Designing an antibody Fv against a Streptomyces DUF222 protein

The target is a DUF222 domain-containing protein from Streptomyces, or possibly one domain of it: MNGRVTHTVMDDELAGLLEDLDGLSWVPGVDLILAGIREAATAATDGRLDTDTTSTLLSAIANPHGPDLTAALAHLAQHLTSTQNRALDQLDPHTAKKVAELGERHAHDTALYAPKDGPNEAAGLIYPST

The starting Fv, with heavy (HC) and light (LC) chains each numbered sequentially: VH: DVQLQESGPSLVKPSQTLSLTCSVTGDPSRMYLLSWIRKFPGNRLEYMGYVLGENIIVYNPSLKSRISITRDTSKNQYYLDLNSVTTEDTATYYCANFLRGYWGQGTLVTVSA VL: DIVLTQSPATLSVTPGNSVSLSCRASQSVRNLLHWYQQKSHESPRLLIKFASESMSGIPSRFSGSGSGTDFTLSINSVETEDFGMYFCQQSGGPNPTFGGGTKLEIK

Predicted starting complex, target first:
């Protein structure tokens, strides 16, 4: 493969999303989440992943048959809209209930409707299991 | 390449609203963060605020009572409104995506009777 | 607000020599500190982001270092096109702030 070492750069769309979201790095947790995404992406371009770890990472991101980061982020949003978030203590009870219901609906709808079939099928093609 | 260009009046009277437009051209896909920054006479830079997407808006607290930053996604344009201006608002105004390093050329706005 | 103090206010240098510009934050901004160059009649140009990450197309003679509250922009072998204003900017809080700038001028 004559000089075909051109996979050393991050996808332009991903790089752009991360660069814009870096504007929110002052919010607790945001910079760590972005750092995790950036680490996984650079591991791929640096050749530090193989077919096993690529397949595993795809399933970790989007898994129709188990836990995944898609669900974890949806439940983080539910947590932030719940009474567990002390920032919401001053809301009137009607507003607080509505906010909590929106977060619960998001987590529920993500579990039912988030499209996970593409990454799941790709993971199986990359590392076939029995 | 993304290109940013500020436009609007160069002279505004005290107590009026300063209104500027930032037009985004070139390859603007996937750019969601837009900031307004101004440079006063004497080389002092002040961050005014930003919008990320359509709904995340953060303003400089010192301007919060009189600033508005908005976006028209159909035209790839962003707007700055600064109400109740005084001569102390005389500055060069820039629109920018400061984390990607894109800056407009800047527009000088003079507030004078 | 987080105050950024840049020193010196003016730095006179003979081309070919090296210089260091200082930026000190009033509280930790971790690595969320960025460096800009602005020449007369030009817009600011982002040189370094996140304390030490050089932007594409920036000459290798520019480098950044530091974390927390103390940051340095180094210019190795200053060239005549390097003269102008240099600003630091933090994004470690909800209100990004700029330093007062360092003017780099010919000695």
């Amino acid at each position: 493969m004559n000089g075909r070492v051109t996979h050393t750069v991050m996808d332009d769309e991903l790089a752009g999303l991360l660069e814009d979201l870096d504007g929110l790095s002052w919010v607790p947790g945001v910079d760590l989440i972005l750092a995790g995404i950036r680490e996984a992406a650079t591991a791929a371009t640096d050749g530090r992943l193989d077919t096993d770890t690529t397949s595993t990472l795809l399933s970790a991101i989007a898994n129709p048959h188990g836990p995944d980061l898609t669900a974890a982020l949806a439940h983080l949003a539910q947590h932030l809209t719940s009474t567990q978030n002390r920032a919401l203590d001053q809301l009137d009870p009607h507003t607080a209930k509505k906010v909590a219901e929106l977060g619960e609906r998001h987590a529920h709808d993500t579990a039912l409707y988030a499209p996970k079939d593409g990454p799941n099928e790709a993971a199986g093609l990359i590392y076939p299991s029995t | 390449d993304v290109q940013l260009q500020e436009s609007g009046p160069s002279l505004v009277k005290p107590s009026q609203t300063l209104s500027l437009t930032c037009s985004v051209t070139g390859d603007p896909s996937r750019m969601y963060l837009l900031s307004w920054i101004r440079k006063f006479p004497g080389n002092r830079l002040e961050y005014m605020g930003y919008v990320l997407g359509e709904n995340i808006i953060v303003y400089n607290p010192s301007l919060k009572s009189r600033i508005s930053i908005t976006r028209d996604t159909s035209k790839n344009q962003y707007y700055l409104d600064l109400n109740s201006v005084t001569t102390e608002d005389t500055a060069t105004y820039y629109c920018a995506n400061f984390l990607r390093g894109y800056w407009g050329q800047g527009t000088l706005v003079t507030v004078s009777a | 607000d987080i105050v950024l103090t840049q020193s010196p206010a003016t730095l006179s240098v003979t081309p070919g020599n090296s210089v260091s510009l200082s930026c000190r934050a009033s509280q930790s901004v971790r690595n969320l500190l960025h460096w800009y160059q602005q020449k007369s009649h030009e817009s600011p140009r982002l040189l370094i982001k996140f304390a030490s990450e050089s932007m594409s197309g920036i000459p290798s003679r520019f480098s950044g270092s530091g974390s927390g509250t103390d940051f340095t922009l180094s210019i190795n072998s200053v060239e005549t096109e390097d003269f102008g204003m240099y600003f630091c900017q933090q994004s470690g809080g909800p209100n990004p702030t700029f330093g007062g700038g360092t003017k780099l001028e010919i000695k």

Every structure here, and every effect of a change on binding, is computed rather than measured.

Q: HC Tyr50 touches target Leu24 and hydrogen-bonds to Trp26 and the Gly23 backbone; HC Leu99 rests on target Asp22. A colleague expects HC Y50R with HC L99I to bind more poorly than the starting design. Do you?

A: Yes, predicted binding is weaker. The complex cannot be placed reliably, so there are no contacts to read. Arginine may be a poor substitute for a ring beside hydrophobic target residues.

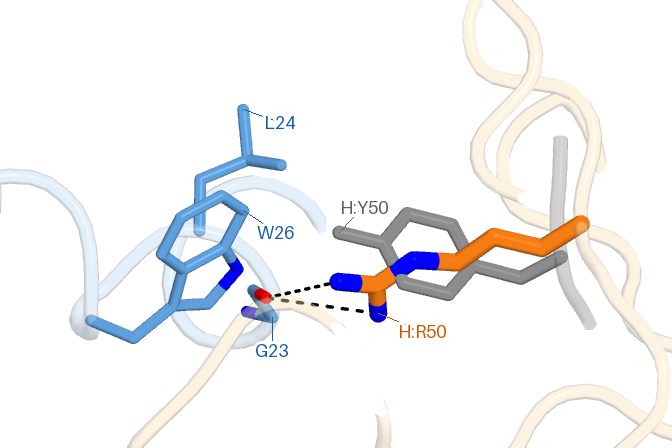
HC Y50R by target Gly23, Leu24 and Trp26, with the old side chain gray, the new orange and the target blue. These views use one predicted model apiece and draw its polar contacts as dashes; the description keeps to bonds found in a majority of the models.

Q: HC Leu33 lies against target Asp20, and LC Ser91 grazes target Trp26. Claim: HC L33F with LC S91Q improves predicted binding. Agree or disagree?

A: Agree, and this design becomes the incumbent. HC Phe33 covers Asp20 and Gly23 and makes a backbone hydrogen bond to Asp20, while LC Gln91 bonds to the target's Asp22 backbone. Both longer side chains probably fill unused space.

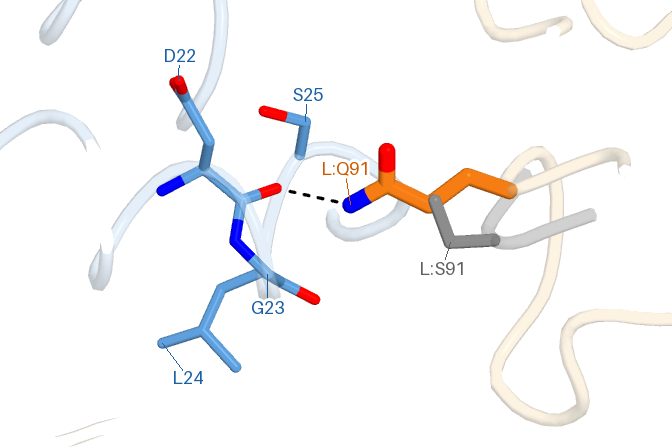
LC S91Q beside target Asp22 through Ser25.

Q: HC Arg30 brushes target Glu13 and Asp20, HC Arg100 contacts Gly16 and forms salt bridges with Glu19 and Asp20, and LC Pro94 touches Trp26. Do HC R30K, HC R100Y and LC P94V together impair predicted binding?

A: Yes, severely, and no dependable pose emerges. The likeliest cause is the charge lost at HC 100, facing an acidic helix, though three changes share the suspicion.

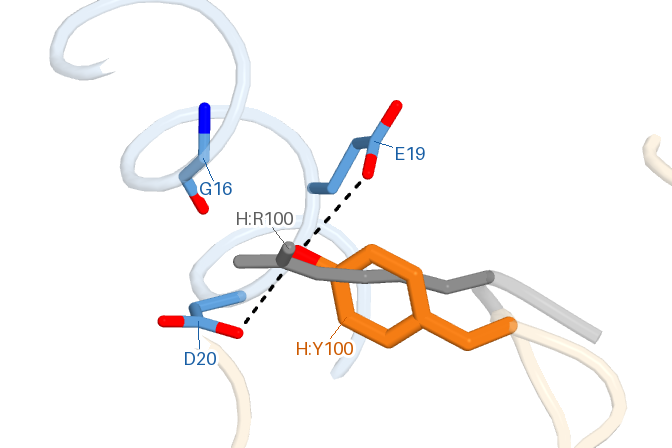
HC R100Y near target Gly16, Glu19 and Asp20.

Q: HC Leu52 meets target Asp20 and Leu24; LC Phe50 meets Asp22. What is predicted for HC L52Y with LC F50R?

A: Decline. HC Tyr52 keeps both neighbours, but HC 32 and 33 lose their backbone bonds to Asp20. LC Arg50 pairs with Asp22 yet also presses against target Arg38, and that repulsion may offset the salt bridge.

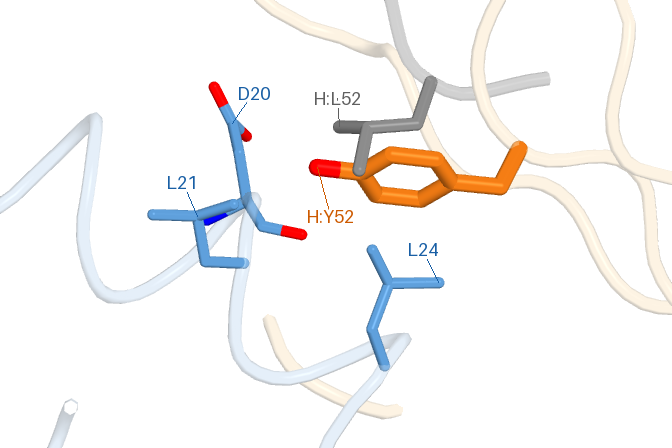
HC L52Y among target Asp20, Leu21 and Leu24.

Q: HC Arg30 skims target Glu13 and Asp20, HC Phe33 covers Asp20 and Gly23, and HC Asn97 hydrogen-bonds to Asp20. Is my colleague right to predict weaker binding for HC R30Y, F33Y and N97T?

A: No, predicted binding is comparable, and the incumbent stays. HC Tyr33 covers the same residues, while HC Tyr30 and Thr97 make no lasting contact. New packing elsewhere on target Gly23 and Trp26 may compensate for the lost bonds to Asp20.

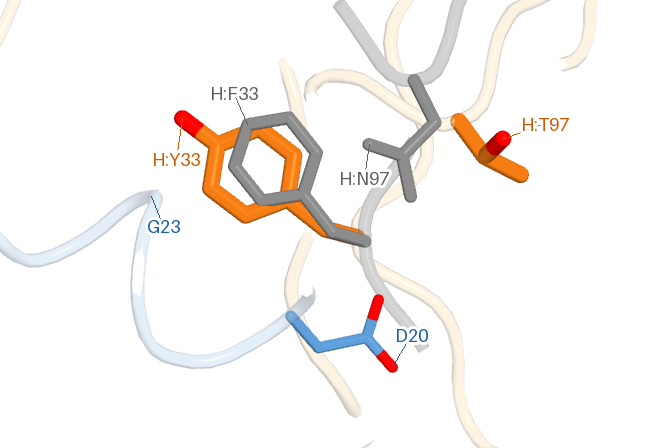
HC F33Y and N97T near target Asp20 and Gly23.

Q: HC Tyr32 touches target Leu17 and Asp20, its backbone bonding to the latter; LC Leu32 touches Ser25. Claim: HC Y32W with LC L32H beats the incumbent in predicted binding. Agreed?

A: Agreed, and both changes carry forward. HC Trp32 retains the Asp20 contacts. LC His32 hydrogen-bonds to Ser25's side chain and backbone and reaches target Asp31. A polar ring plausibly suits this loop better than leucine, which has no side-chain bonding groups.

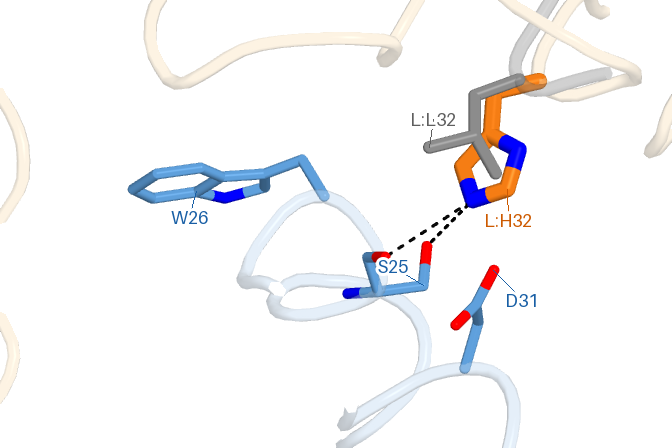
LC L32H with target Ser25, Trp26 and Asp31.

Q: HC Tyr50 bonds to target Gly23 and Trp26 and, like HC Ile56, touches Leu24. Is predicted binding impaired by HC Y50F with HC I56V?

A: No, it is preserved, though the incumbent remains. HC Phe50 still leans on Leu24 without either hydrogen bond, and HC Val56 hardly reaches it. The tyrosine hydroxyl therefore looks dispensable.

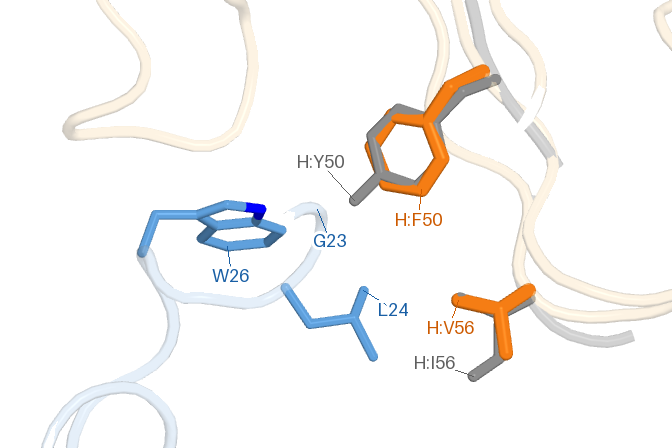
HC Y50F and I56V by target Gly23, Leu24 and Trp26.

Q: HC Tyr50 has those same contacts, and HC Leu99 rests on target Asp22. What verdict describes the predicted effect of HC Y50M with HC L99N?

A: Decline. HC Met50 and Asn99 only skim the target, and HC Trp32 loses hold of Asp20. Since phenylalanine is tolerated at HC 50, the missing ring is a plausible cause.

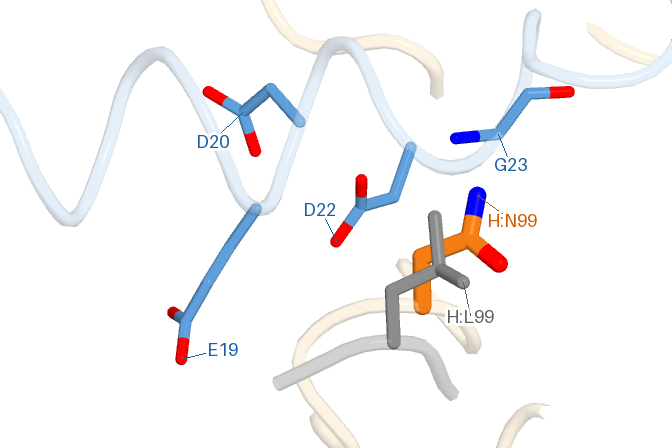
HC L99N near target Glu19, Asp20, Asp22 and Gly23.

Q: With HC Leu99 on target Asp22 and LC Pro94 on Trp26, my colleague predicts that HC L99G plus LC P94N binds more poorly. Your opinion?

A: Predicted binding is about equal, so the incumbent stands. HC Gly99 makes little contact, but HC Phe98 moves onto Asp22, and LC Lys49 switches its salt bridge there from target Glu19. LC Asn94 still touches Trp26. Neither original side chain seems essential.

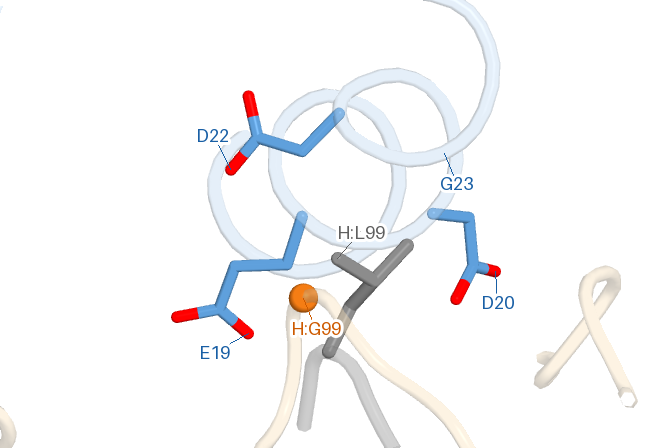
HC L99G near target Glu19, Asp20, Asp22 and Gly23.

Q: HC Met31 grazes target Asp20, while HC Leu34 and LC Pro96 have no steady partner. Claim: HC M31I, HC L34M and LC P96F strengthen predicted binding. Agree or disagree?

A: Agree, and all three join the incumbent. LC Phe96 settles against target Trp26, and LC Gln91 gains a bond to Ser25. The HC changes add no contacts, so aromatic packing is the most visible explanation, though indirect effects remain possible.

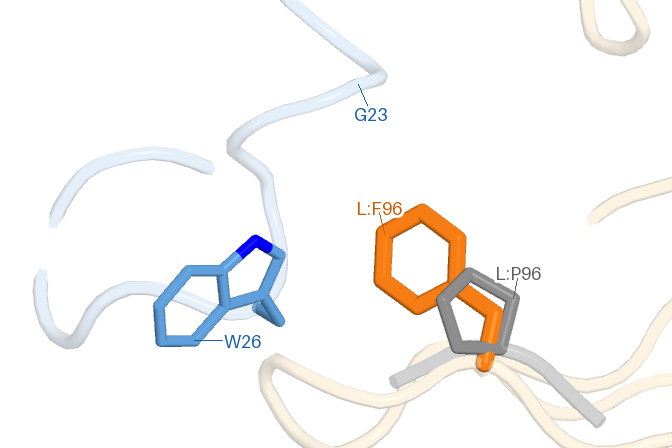
LC P96F beside target Gly23 and Trp26.

Q: Neither HC Val58 nor HC Phe98 consistently touches the target. Do HC V58I and F98P harm predicted binding?

A: Not at all; it is enhanced, and both are kept. With one more carbon, HC Ile58 reaches target Trp26, probably enclosing its ring more fully. HC Pro98 makes no steady contact, so contacts cannot explain any part it plays.

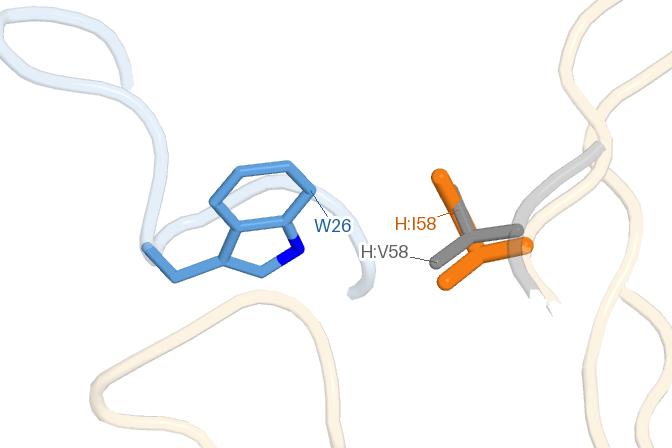
HC V58I beside target Trp26.

Q: HC Phe33 covers target Asp20 and Gly23, HC Leu52 meets Asp20 and Leu24, and LC His32 bonds twice to Ser25 and touches Asp31. What is predicted for HC F33W, HC L52A and LC H32Y?

A: Decline, and a steep one. HC Trp33 extends to Leu24, but HC Ala52 loses contact. LC Tyr32 bonds to Asp31 while giving up the Ser25 side-chain bond. Lost packing at HC 52 and crowding by the larger rings could each contribute.

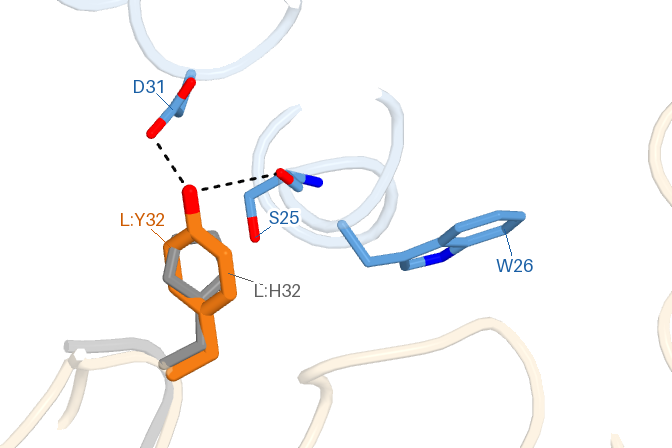
LC H32Y with target Ser25, Trp26 and Asp31.

Q: HC Arg100 lies along target Gly16 and Glu19 and pairs with Asp20; LC Gly93 brushes Trp26. My colleague expects HC R100L with LC G93R to weaken binding. Is that the prediction?

A: Yes, by a wide margin, and the pose becomes unreliable. Both designs lacking HC Arg100 fare this way, suggesting that its charge anchors the helix, although neither changes it alone.

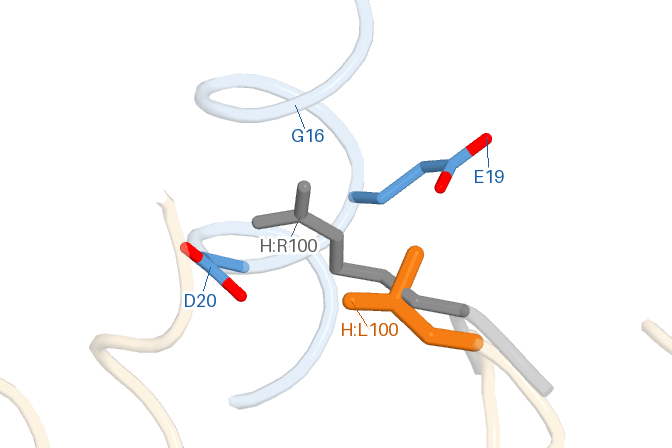
HC R100L near target Gly16, Glu19 and Asp20.

Q: HC Tyr50 bonds to target Trp26, and LC Arg30 forms a salt bridge with Asp31. Claim: HC Y50Q with LC R30G is the better predicted binder. Do you agree?

A: Disagree; it is predicted to bind far worse. Neither new residue holds the target, and LC His32 trades its Ser25 backbone bond for one to Asp31. Removing a ring and a charge pair probably loosens the grip around this loop.

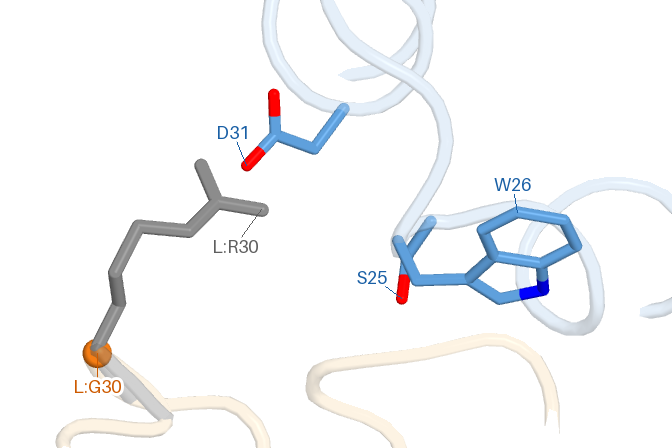
LC R30G with target Ser25, Trp26 and Asp31.

Q: HC Trp32 packs against and backbone-bonds to target Asp20; LC His32 holds Ser25 and touches Asp31. Does restoring the original residues, HC W32Y and LC H32L, impair predicted binding?

A: Yes. HC Tyr32 keeps only the backbone bond, LC Leu32 merely touches Ser25, and LC Gln91 loses its Ser25 bond too. This supports the value of the tryptophan and histidine together, without separating them.

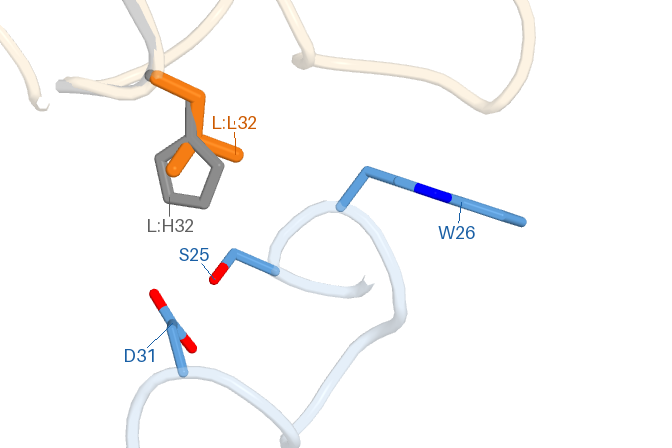
LC H32L with target Ser25, Trp26 and Asp31.

Q: HC Phe33 covers target Asp20 and Gly23, and LC Phe96 lies against Trp26. A verdict on the predicted result of HC F33K with LC F96M?

A: Decline, and a large one. HC Lys33 touches the same residues but forms no salt bridge with Asp20, so it may bury an unpaired charge. LC Met96 barely reaches Trp26. Flexible chains seem poor replacements for these flat rings.

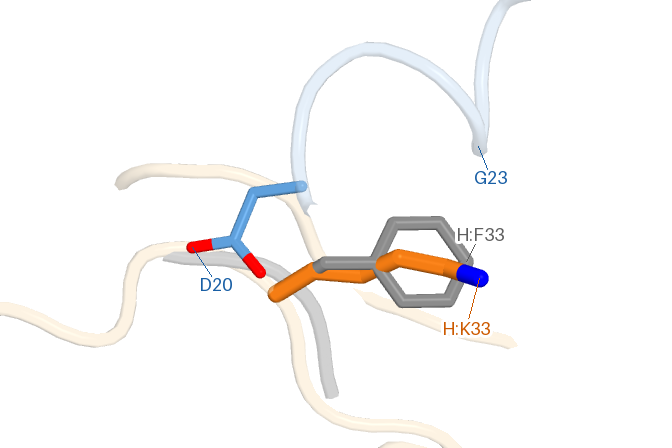
HC F33K by target Asp20 and Gly23.

Q: LC Arg30 pairs with target Asp31, LC Gln91 bonds to Ser25 and the Asp22 backbone, and LC Pro94 touches Trp26. Is my colleague right to predict poorer binding for LC R30Y, Q91Y and P94W?

A: Yes, much poorer. LC Trp94 still touches Trp26, but LC Tyr30 only grazes Asp31, LC Tyr91 rests on Asp22 without bonding, and LC His32 loses both Ser25 bonds. Aromatic bulk apparently cannot replace this polar network.

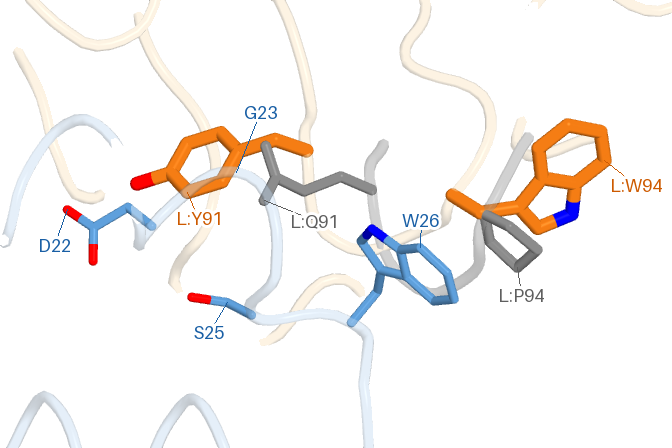
LC Q91Y and P94W near target Asp22, Gly23, Ser25 and Trp26.

The best design carries HC M31I, Y32W, L33F, L34M, V58I and F98P with LC L32H, S91Q and P96F. Its interface is confidently modelled, and its predicted binding far exceeds the starting design's: VH: DVQLQESGPSLVKPSQTLSLTCSVTGDPSRIWFMSWIRKFPGNRLEYMGYVLGENIIIYNPSLKSRISITRDTSKNQYYLDLNSVTTEDTATYYCANPLRGYWGQGTLVTVSA VL: DIVLTQSPATLSVTPGNSVSLSCRASQSVRNHLHWYQQKSHESPRLLIKFASESMSGIPSRFSGSGSGTDFTLSINSVETEDFGMYFCQQQGGPNFTFGGGTKLEIK

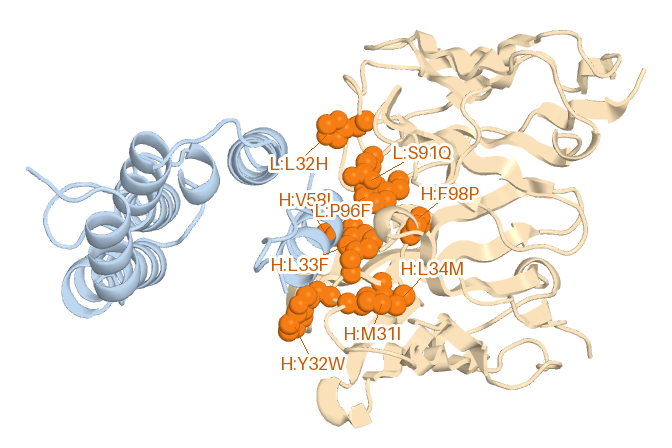
The final complex, target pale blue and binder pale orange, with changed side chains as orange spheres.

What does this target want? Because the changes come in groups, individual roles remain inferences. The predictions favor arginine at HC 100 for target Asp20 and at LC 30 for Asp31. Over target Asp20, Gly23 and Leu24, they favor tryptophan at HC 32, phenylalanine or tyrosine at HC 33 and 50, and leucine at HC 52. Target Trp26 suits hydrophobic neighbours, HC Ile58 and LC Phe96, while Ser25 and the Asp22 backbone suit the hydrogen-bonding pair LC His32 and Gln91. HC 30, 56, 97 and 99 and LC 94 appear more forgiving.

The predictions argue against removing either anchoring arginine, swapping the central rings for flexible chains, or putting tyrosines into the network around Ser25. Even on this acidic surface, added positive charge is no sure gain: every design introducing it at HC 33, HC 50, LC 50 or LC 93 is predicted to bind worse.